# A nanobody against a DUF1797 family protein

A surface where helices meet a strand poses two chemical problems at once. The strand exposes backbone groups that need well-aligned hydrogen-bond partners, while the helices present a mix of nonpolar and polar side chains that call for a matching shape. The target, a DUF1797 family protein from Planococcaceae, offers such a site. All structures and outcomes here come from computer modelling, not from measurement.

Target sequence: MTNESIKALLVTICQYNTVRITQTFSKDDMDWIRVRCLPGTSILELTYLQSENVETYDSVDEAAAVIEKALYSHVTV

Starting nanobody: QLQLVESGGGLVQAGGSMRLSCAASRNSAGYLIGWHRQAPGKQRELVAKIYEISRMFADSVKGRFTISRDNTKNTVYLQMNSLKVEDTAVYYCAALDPYYGPGYWGQGTQVTVSS

Modelled complex:
């Protein structure tokens, strides 16, 4: 996925934030990152499914960059 | 024009399973594809969508529904498990451009879950 397609998907999920929607991105056929747009806000909540760490971002650009790095970096456990 | 044809709807008992198919008339890989549903007297709501390695689910179906794509058939599948009466709705396949929103819609297929 390109950075621009990641951004477009994040914008889309926030457009549906009055209905609780969960988005996932896969790496190596495993769910890797879970994303939600917190209801009534523009805040993106990212859950790293391998560690269960949770982060929040108020910027689509920043969240997309973090997601791209997590999916395509060679940081493995 | 992209045409979408749904199949697989019908009647099923609560706790049962059903698989919906959405066949696209041409390559649909650039579209965010999946389903919305509309129950009587309710607004149409997003159910599930797929784009490359990304999937979206309404929380009401997460863990019960899965979505997959067969690129060789230009077909997207919705596997619905542990069905509940509240899943009863008309299910519409939709292909949306992630940048521009509305795109193409199927005719809808009725899913009815009986208790």
């Amino acid at each position: 996925m390109t950075n621009e397609s990641i951004k477009a998907l994040l914008v889309t999920i926030c457009q549906y934030n009055t209905v609780r929607i969960t988005q996932t991105f896969s790496k190596d056929d495993m769910d890797w990152i879970r994303v939600r747009c917190l209801p009534g806000t523009s805040i993106l909540e990212l859950t790293y499914l391998q560690s269960e760490n949770v982060e929040t971002y108020d910027s689509v650009d920043e969240a997309a960059a973090v997601i791209e790095k997590a999916l395509y970096s060679h940081v493995t456990v | 024009q992209l045409q979408l044809v749904e199949s697989g709807g019908g009647l099923v008992q609560a706790g049962g399973s059903m698989r919906l198919s959405c066949a696209a008339s041409r390559n649909s890989a650039g579209y965010l594809i999946g389903w919305h549903r509309q129950a009587p007297g309710k607004q149409r709501e997003l159910v599930a969508k797929i784009y490359e390695i990304s999937r979206m689910f309404a929380d009401s179906v997460k863990g019960r529904f899965t979505i997959s794509r067969d690129n060789t058939k230009n077909t997207v599948y919705l596997q619905m498990n542990s069905l509940k009466v509240e899943d009863t709705a008309v299910y519409y396949c939709a292909a949306l451009d992630p940048y521009y929103g509305p795109g193409y819609w199927g005719q809808g297929t009725q899913v009815t879950v009986s208790s």

Residues are numbered sequentially along each chain, without an antibody numbering scheme. Each mutant is made from the running best and compared with it, beginning with the starting nanobody.

## CDR1 and CDR2 at the target's N-terminus and strand

The first mutant carries E52L in CDR2, where the glutamate lies against target M1 and hydrogen-bonds to its backbone. Predicted binding is far weaker, and the substitution is dropped. The mutant cannot be placed reliably on the target. Leucine has no polar side-chain group, so the loss of that hydrogen bond is a plausible cause.

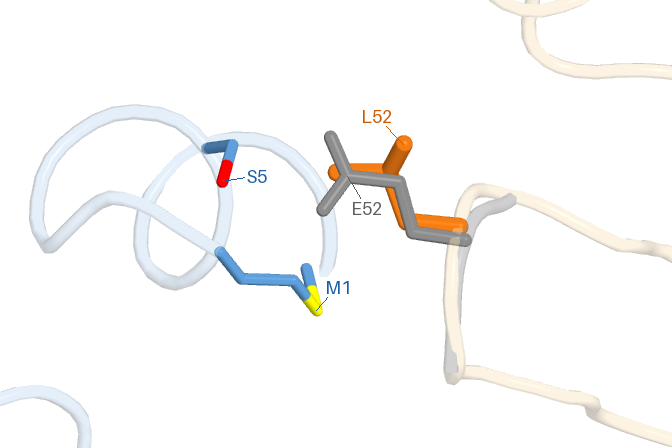
E52L beside target M1 and S5, with the old side chain in gray, the new one in orange and target residues in blue. These views use one predicted model apiece and draw its polar contacts as dashes; only those that persist from model to model count as bonds in the text.

L32V shortens a CDR1 leucine that rests on L9 in a target helix. This mutant scores far below the running best, and its bound position is uncertain. Both side chains are hydrophobic, which suggests that the contact depends on leucine's particular length and shape.

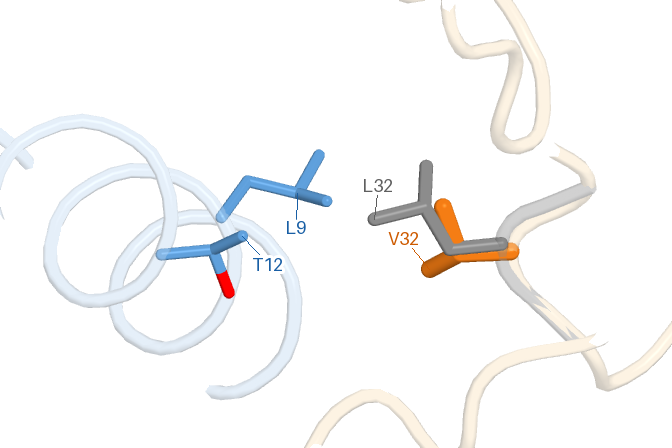
L32V with target L9 and T12.

In CDR2, S54 touches target M1 and F25 and hydrogen-bonds to target Q23 and the backbone of T24. With S54R, predicted affinity is much lower. No dependable model of the complex emerges, but a long, charged arginine probably cannot reproduce the close polar fit of serine.

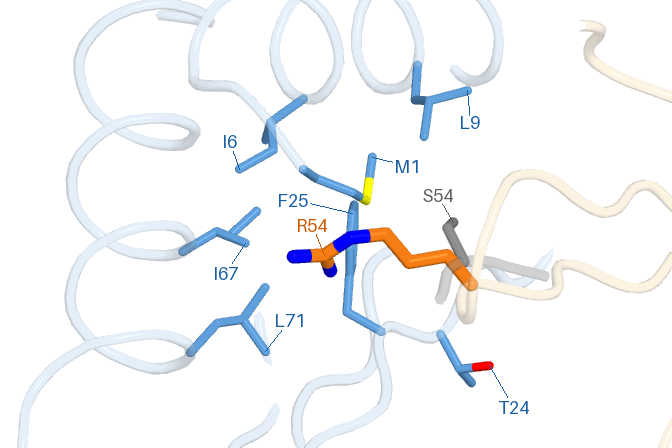
S54R among target M1, I6, L9, T24, F25, I67 and L71.

R55N changes the next CDR2 residue, whose backbone hydrogen-bonds to that of target T24. The mutant is predicted to bind far more weakly and has no trustworthy placement. Asparagine offers the same backbone groups as arginine, so the contacts do not explain the loss.

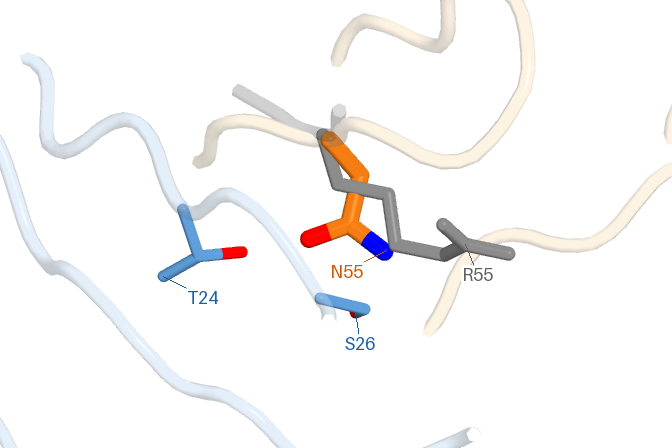
R55N next to target T24 and S26.

F57Y adds a hydroxyl to a CDR2 residue that pairs, main chain to main chain, with target T22. The result scores far below the running best, with a binding geometry too uncertain to interpret. Why so small an addition matters is unclear, since tyrosine could in principle pair in the same way.

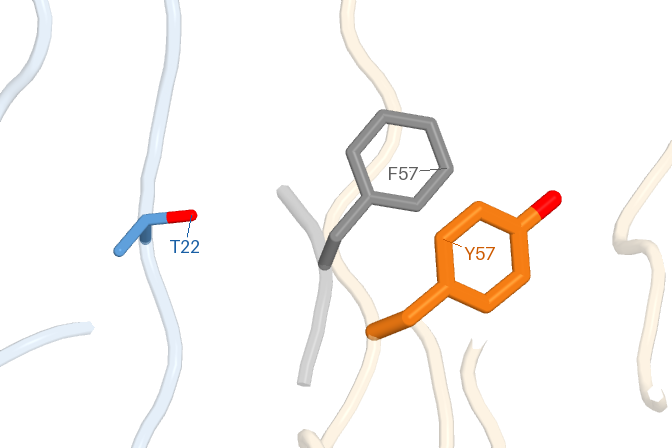
F57Y beside target T22.

Y51P puts proline in place of a CDR2 tyrosine that lies across target M1, S5 and L9. Predicted affinity is far lower, so the starting nanobody remains the running best. No new contacts can be assigned with confidence. Proline removes the aromatic ring and the backbone NH and restricts the chain's angles, so it may both cost packing and distort CDR2.

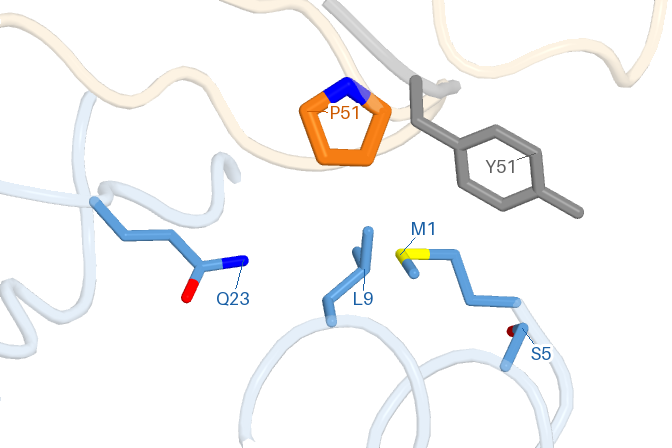
Y51P with target M1, S5, L9 and Q23.

## CDR3 at the start of the N-terminal helix

Y99F removes the hydroxyl from a CDR3 tyrosine that contacts target E4 and A8 and hydrogen-bonds to the E4 backbone. Predicted binding is stronger, and this mutant becomes the running best, so Y99F is carried forward. F99 loses the hydrogen bond but keeps the packing and extends it to target S5. Elsewhere, binder K62 gains a hydrogen bond to target T22. A hydroxyl has to give up water to enter an interface, and this one may not repay that cost; without it, the ring may also settle better against the helix.

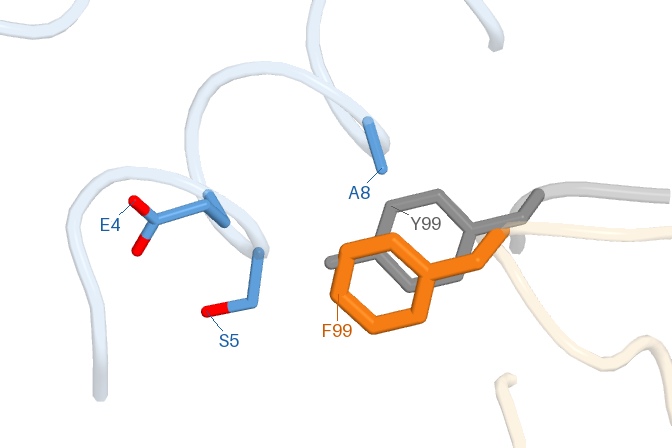
Y99F against target E4, S5 and A8.

## CDR1 and CDR2 between helix and strand

L32W swaps the CDR1 leucine that contacts target L9 for tryptophan. Predicted affinity is much lower than for the running best, and the complex is not modelled convincingly. With both the smaller valine and the larger tryptophan disfavored, this position seems to need a specific fit that hydrophobicity alone cannot supply.

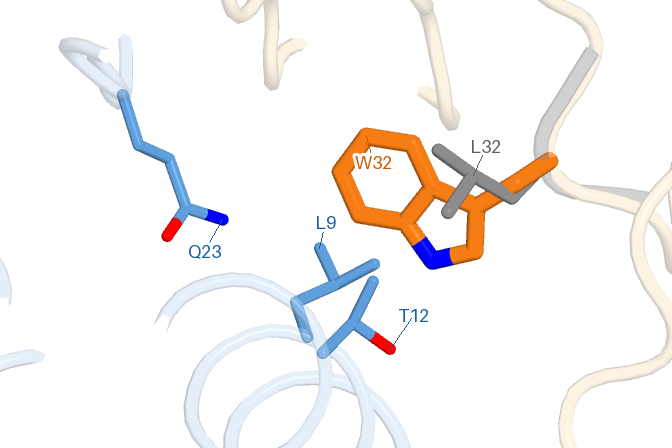
L32W near target L9, T12 and Q23.

M56L alters a CDR2 methionine that, in the starting complex, spans target L9 and T12 on the helix and Q23 on the strand. The mutant scores far below the running best, leaving no reliable view of its contacts. Leucine is similar in size but branched, and methionine's slender, flexible chain may be better able to lie between the two elements.

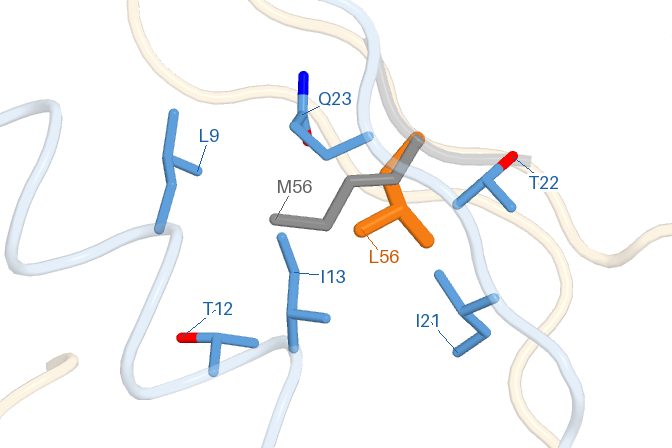
M56L among target L9, T12, I13, I21, T22 and Q23.

S54A takes the hydroxyl off the serine that hydrogen-bonds to target Q23 and the T24 backbone while touching F25. Predicted binding is far weaker, with no well-defined bound arrangement. Alanine should fit wherever serine does, so crowding is an unlikely cause. The probable one, shared with S54R, is the loss of serine's hydrogen bonds.

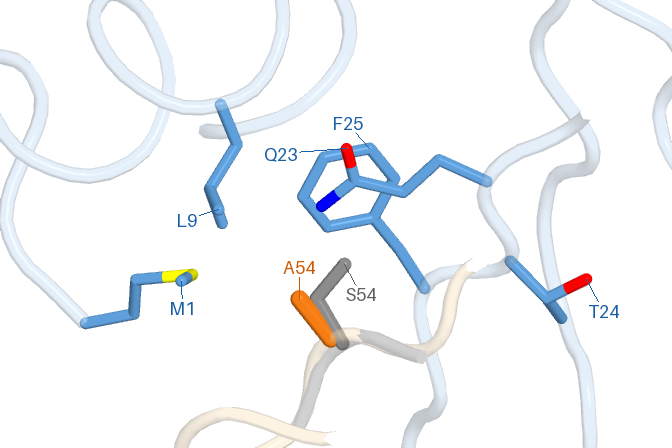
S54A with target M1, L9, Q23, T24 and F25.

R55N is now made in the design carrying F99, where R55 still pairs with the backbone of target T24. As before, predicted affinity is far lower and the placement is unreliable. The penalty therefore appears with either aromatic residue at binder position 99, and the backbone contact still does not account for it.

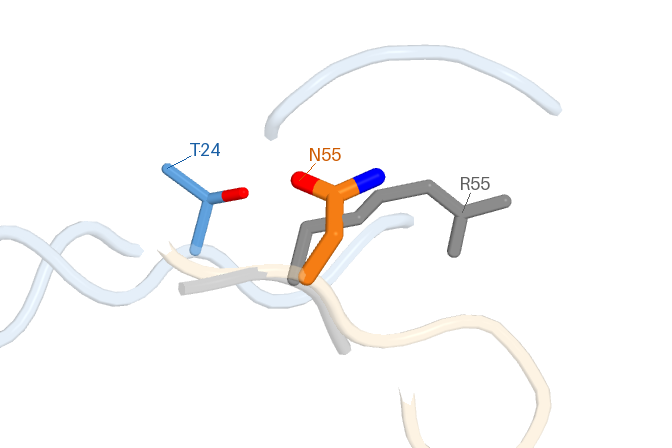
R55N beside target T24.

R55W puts a large aromatic side chain at the same position opposite target T24. It scores far below the running best and yields no credible complex. Neither a short polar residue nor a bulky ring replaces arginine, whose charge or flexibility may support the local structure in a way the contacts do not reveal.

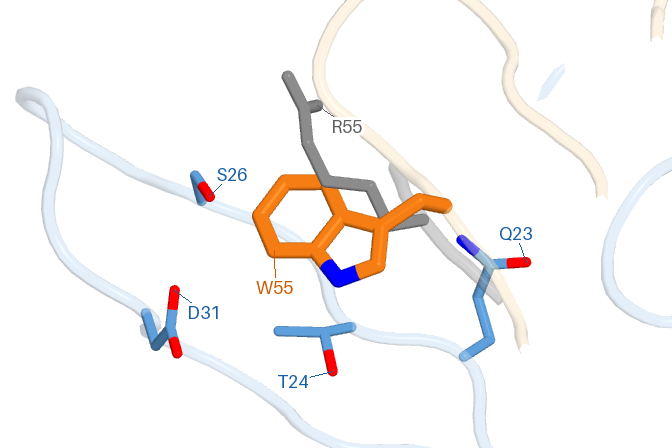
R55W near target Q23, T24, S26 and D31.

E52N exchanges the glutamate that touches and hydrogen-bonds to target M1 for a shorter, neutral amide. The mutant is predicted to bind much more weakly, and its contacts cannot be established. Taken with E52L, this suggests that polarity is not enough, and that glutamate's reach, its negative charge or both matter near the target's N-terminus.

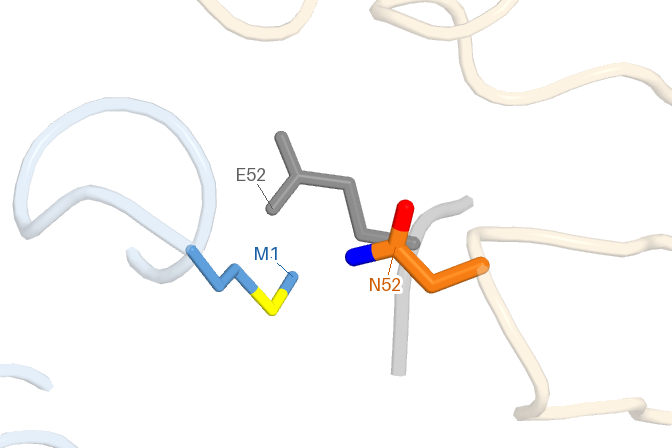
E52N next to target M1.

I53L moves the side-chain branch of a CDR2 residue that, in the running best, contacts target M1, S26 and L71 and pairs with the S26 backbone. Predicted affinity is far lower. L53 keeps the backbone hydrogen bond but loses the packing. Isoleucine branches close to the main chain, which suits extended conformations and probably holds its carbons against this patch.

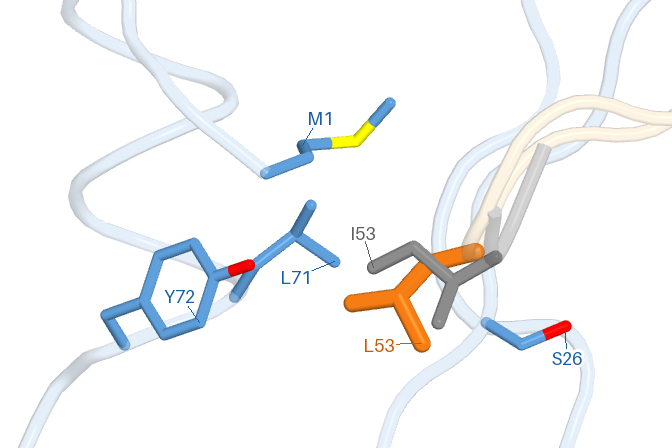
I53L with target M1, S26, L71 and Y72.

S54L introduces a hydrophobic side chain where serine meets target F25 and hydrogen-bonds to Q23 and T24. This mutant falls far below the running best in predicted binding and cannot be positioned with confidence. Arginine, alanine and leucine differ widely in size and character, so their similar outcomes point to a need for serine's small, precisely placed hydroxyl.

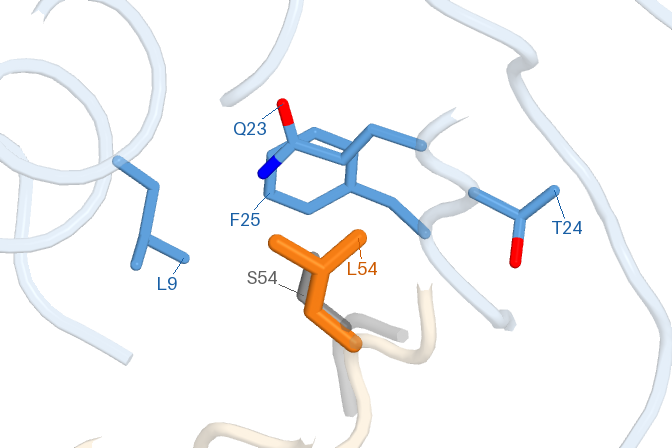
S54L among target L9, Q23, T24 and F25.

Y51F removes the hydroxyl from the CDR2 ring that covers target M1, S5 and L9. Predicted affinity is essentially unchanged, and the running best keeps Y51. F51 touches the same target residues. The ring appears to do the work here, which fits the large loss seen with proline.

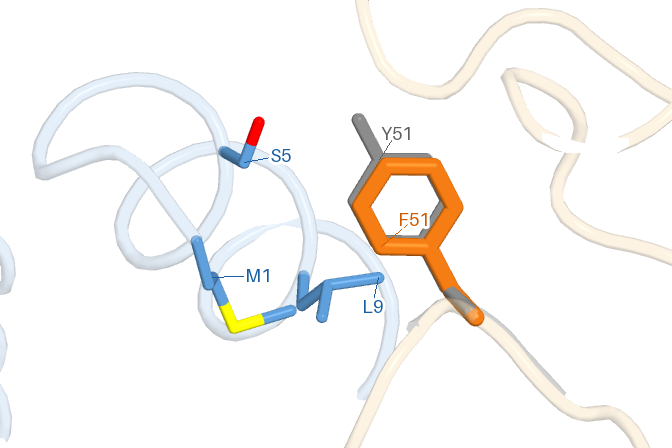
Y51F against target M1, S5 and L9.

## CDR3 along the helix face

P98L replaces a CDR3 proline that only grazes target A8. Predicted affinity is higher, and the mutant becomes the running best. L98 sits against both A8 and L9 of the target. The longer nonpolar side chain probably covers hydrophobic helix surface that proline cannot reach, although a freer loop backbone could also contribute.

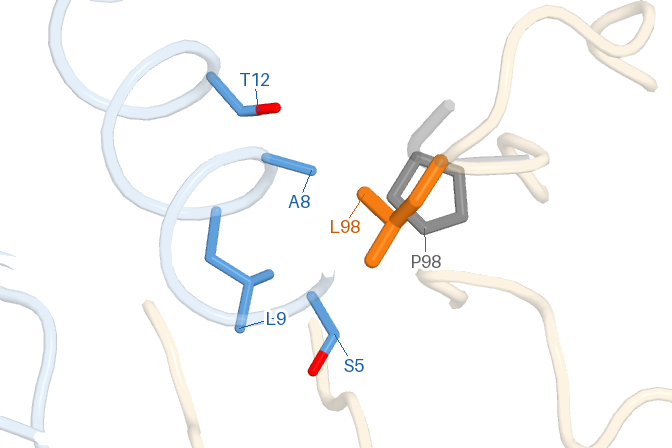
P98L with target S5, A8, L9 and T12.

## The whole interface

The best design overall combines P98L and Y99F. Its predicted binding is far stronger than that of the starting nanobody, and its interface is modelled with moderate confidence.

Final nanobody: QLQLVESGGGLVQAGGSMRLSCAASRNSAGYLIGWHRQAPGKQRELVAKIYEISRMFADSVKGRFTISRDNTKNTVYLQMNSLKVEDTAVYYCAALDLFYGPGYWGQGTQVTVSS

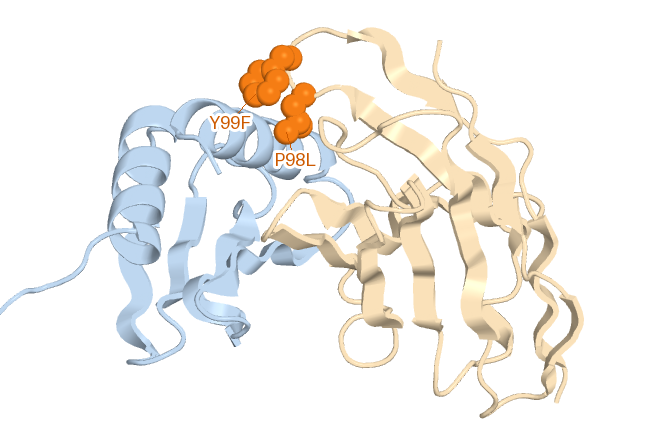
The final complex, with the target in pale blue, the binder in pale orange and the side chains changed by P98L and Y99F as orange spheres.

The predictions favor a binder that runs alongside the target's strand, with the backbones of binder I53, R55, F57 and D59 paired to target S26, T24, T22 and R20, respectively. Framework residues extend the interface: binder H36 and L46 meet target Y16, L46 also meets target I21, and binder K62 lies on target T22, close to the like charge of target R34. No mutant tests these framework positions, so their preferences are unknown.

Within CDR1 and CDR2, the favored side chains are specific. They are leucine at 32 against target L9, glutamate at 52 by target M1, isoleucine at 53 against target M1 and S26, serine at 54 for hydrogen bonds to target Q23 and T24, and methionine at 56 between helix and strand. Arginine at 55 and phenylalanine at 57 are also preferred to the alternatives tried, although their modelled contacts run through the backbone. Position 51 accepts either tyrosine or phenylalanine. In CDR3, the predictions favor nonpolar side chains that reach the N-terminal helix, with leucine at 98 on target A8 and L9 and phenylalanine at 99 on target E4 and S5.

They argue against proline at binder position 51, a smaller or larger residue at 32, and removal of the carboxylate at 52 or the hydroxyl at 54. They also caution against assuming that a conservative substitution is harmless along the strand, since I53L, M56L and F57Y each sharply weaken predicted binding.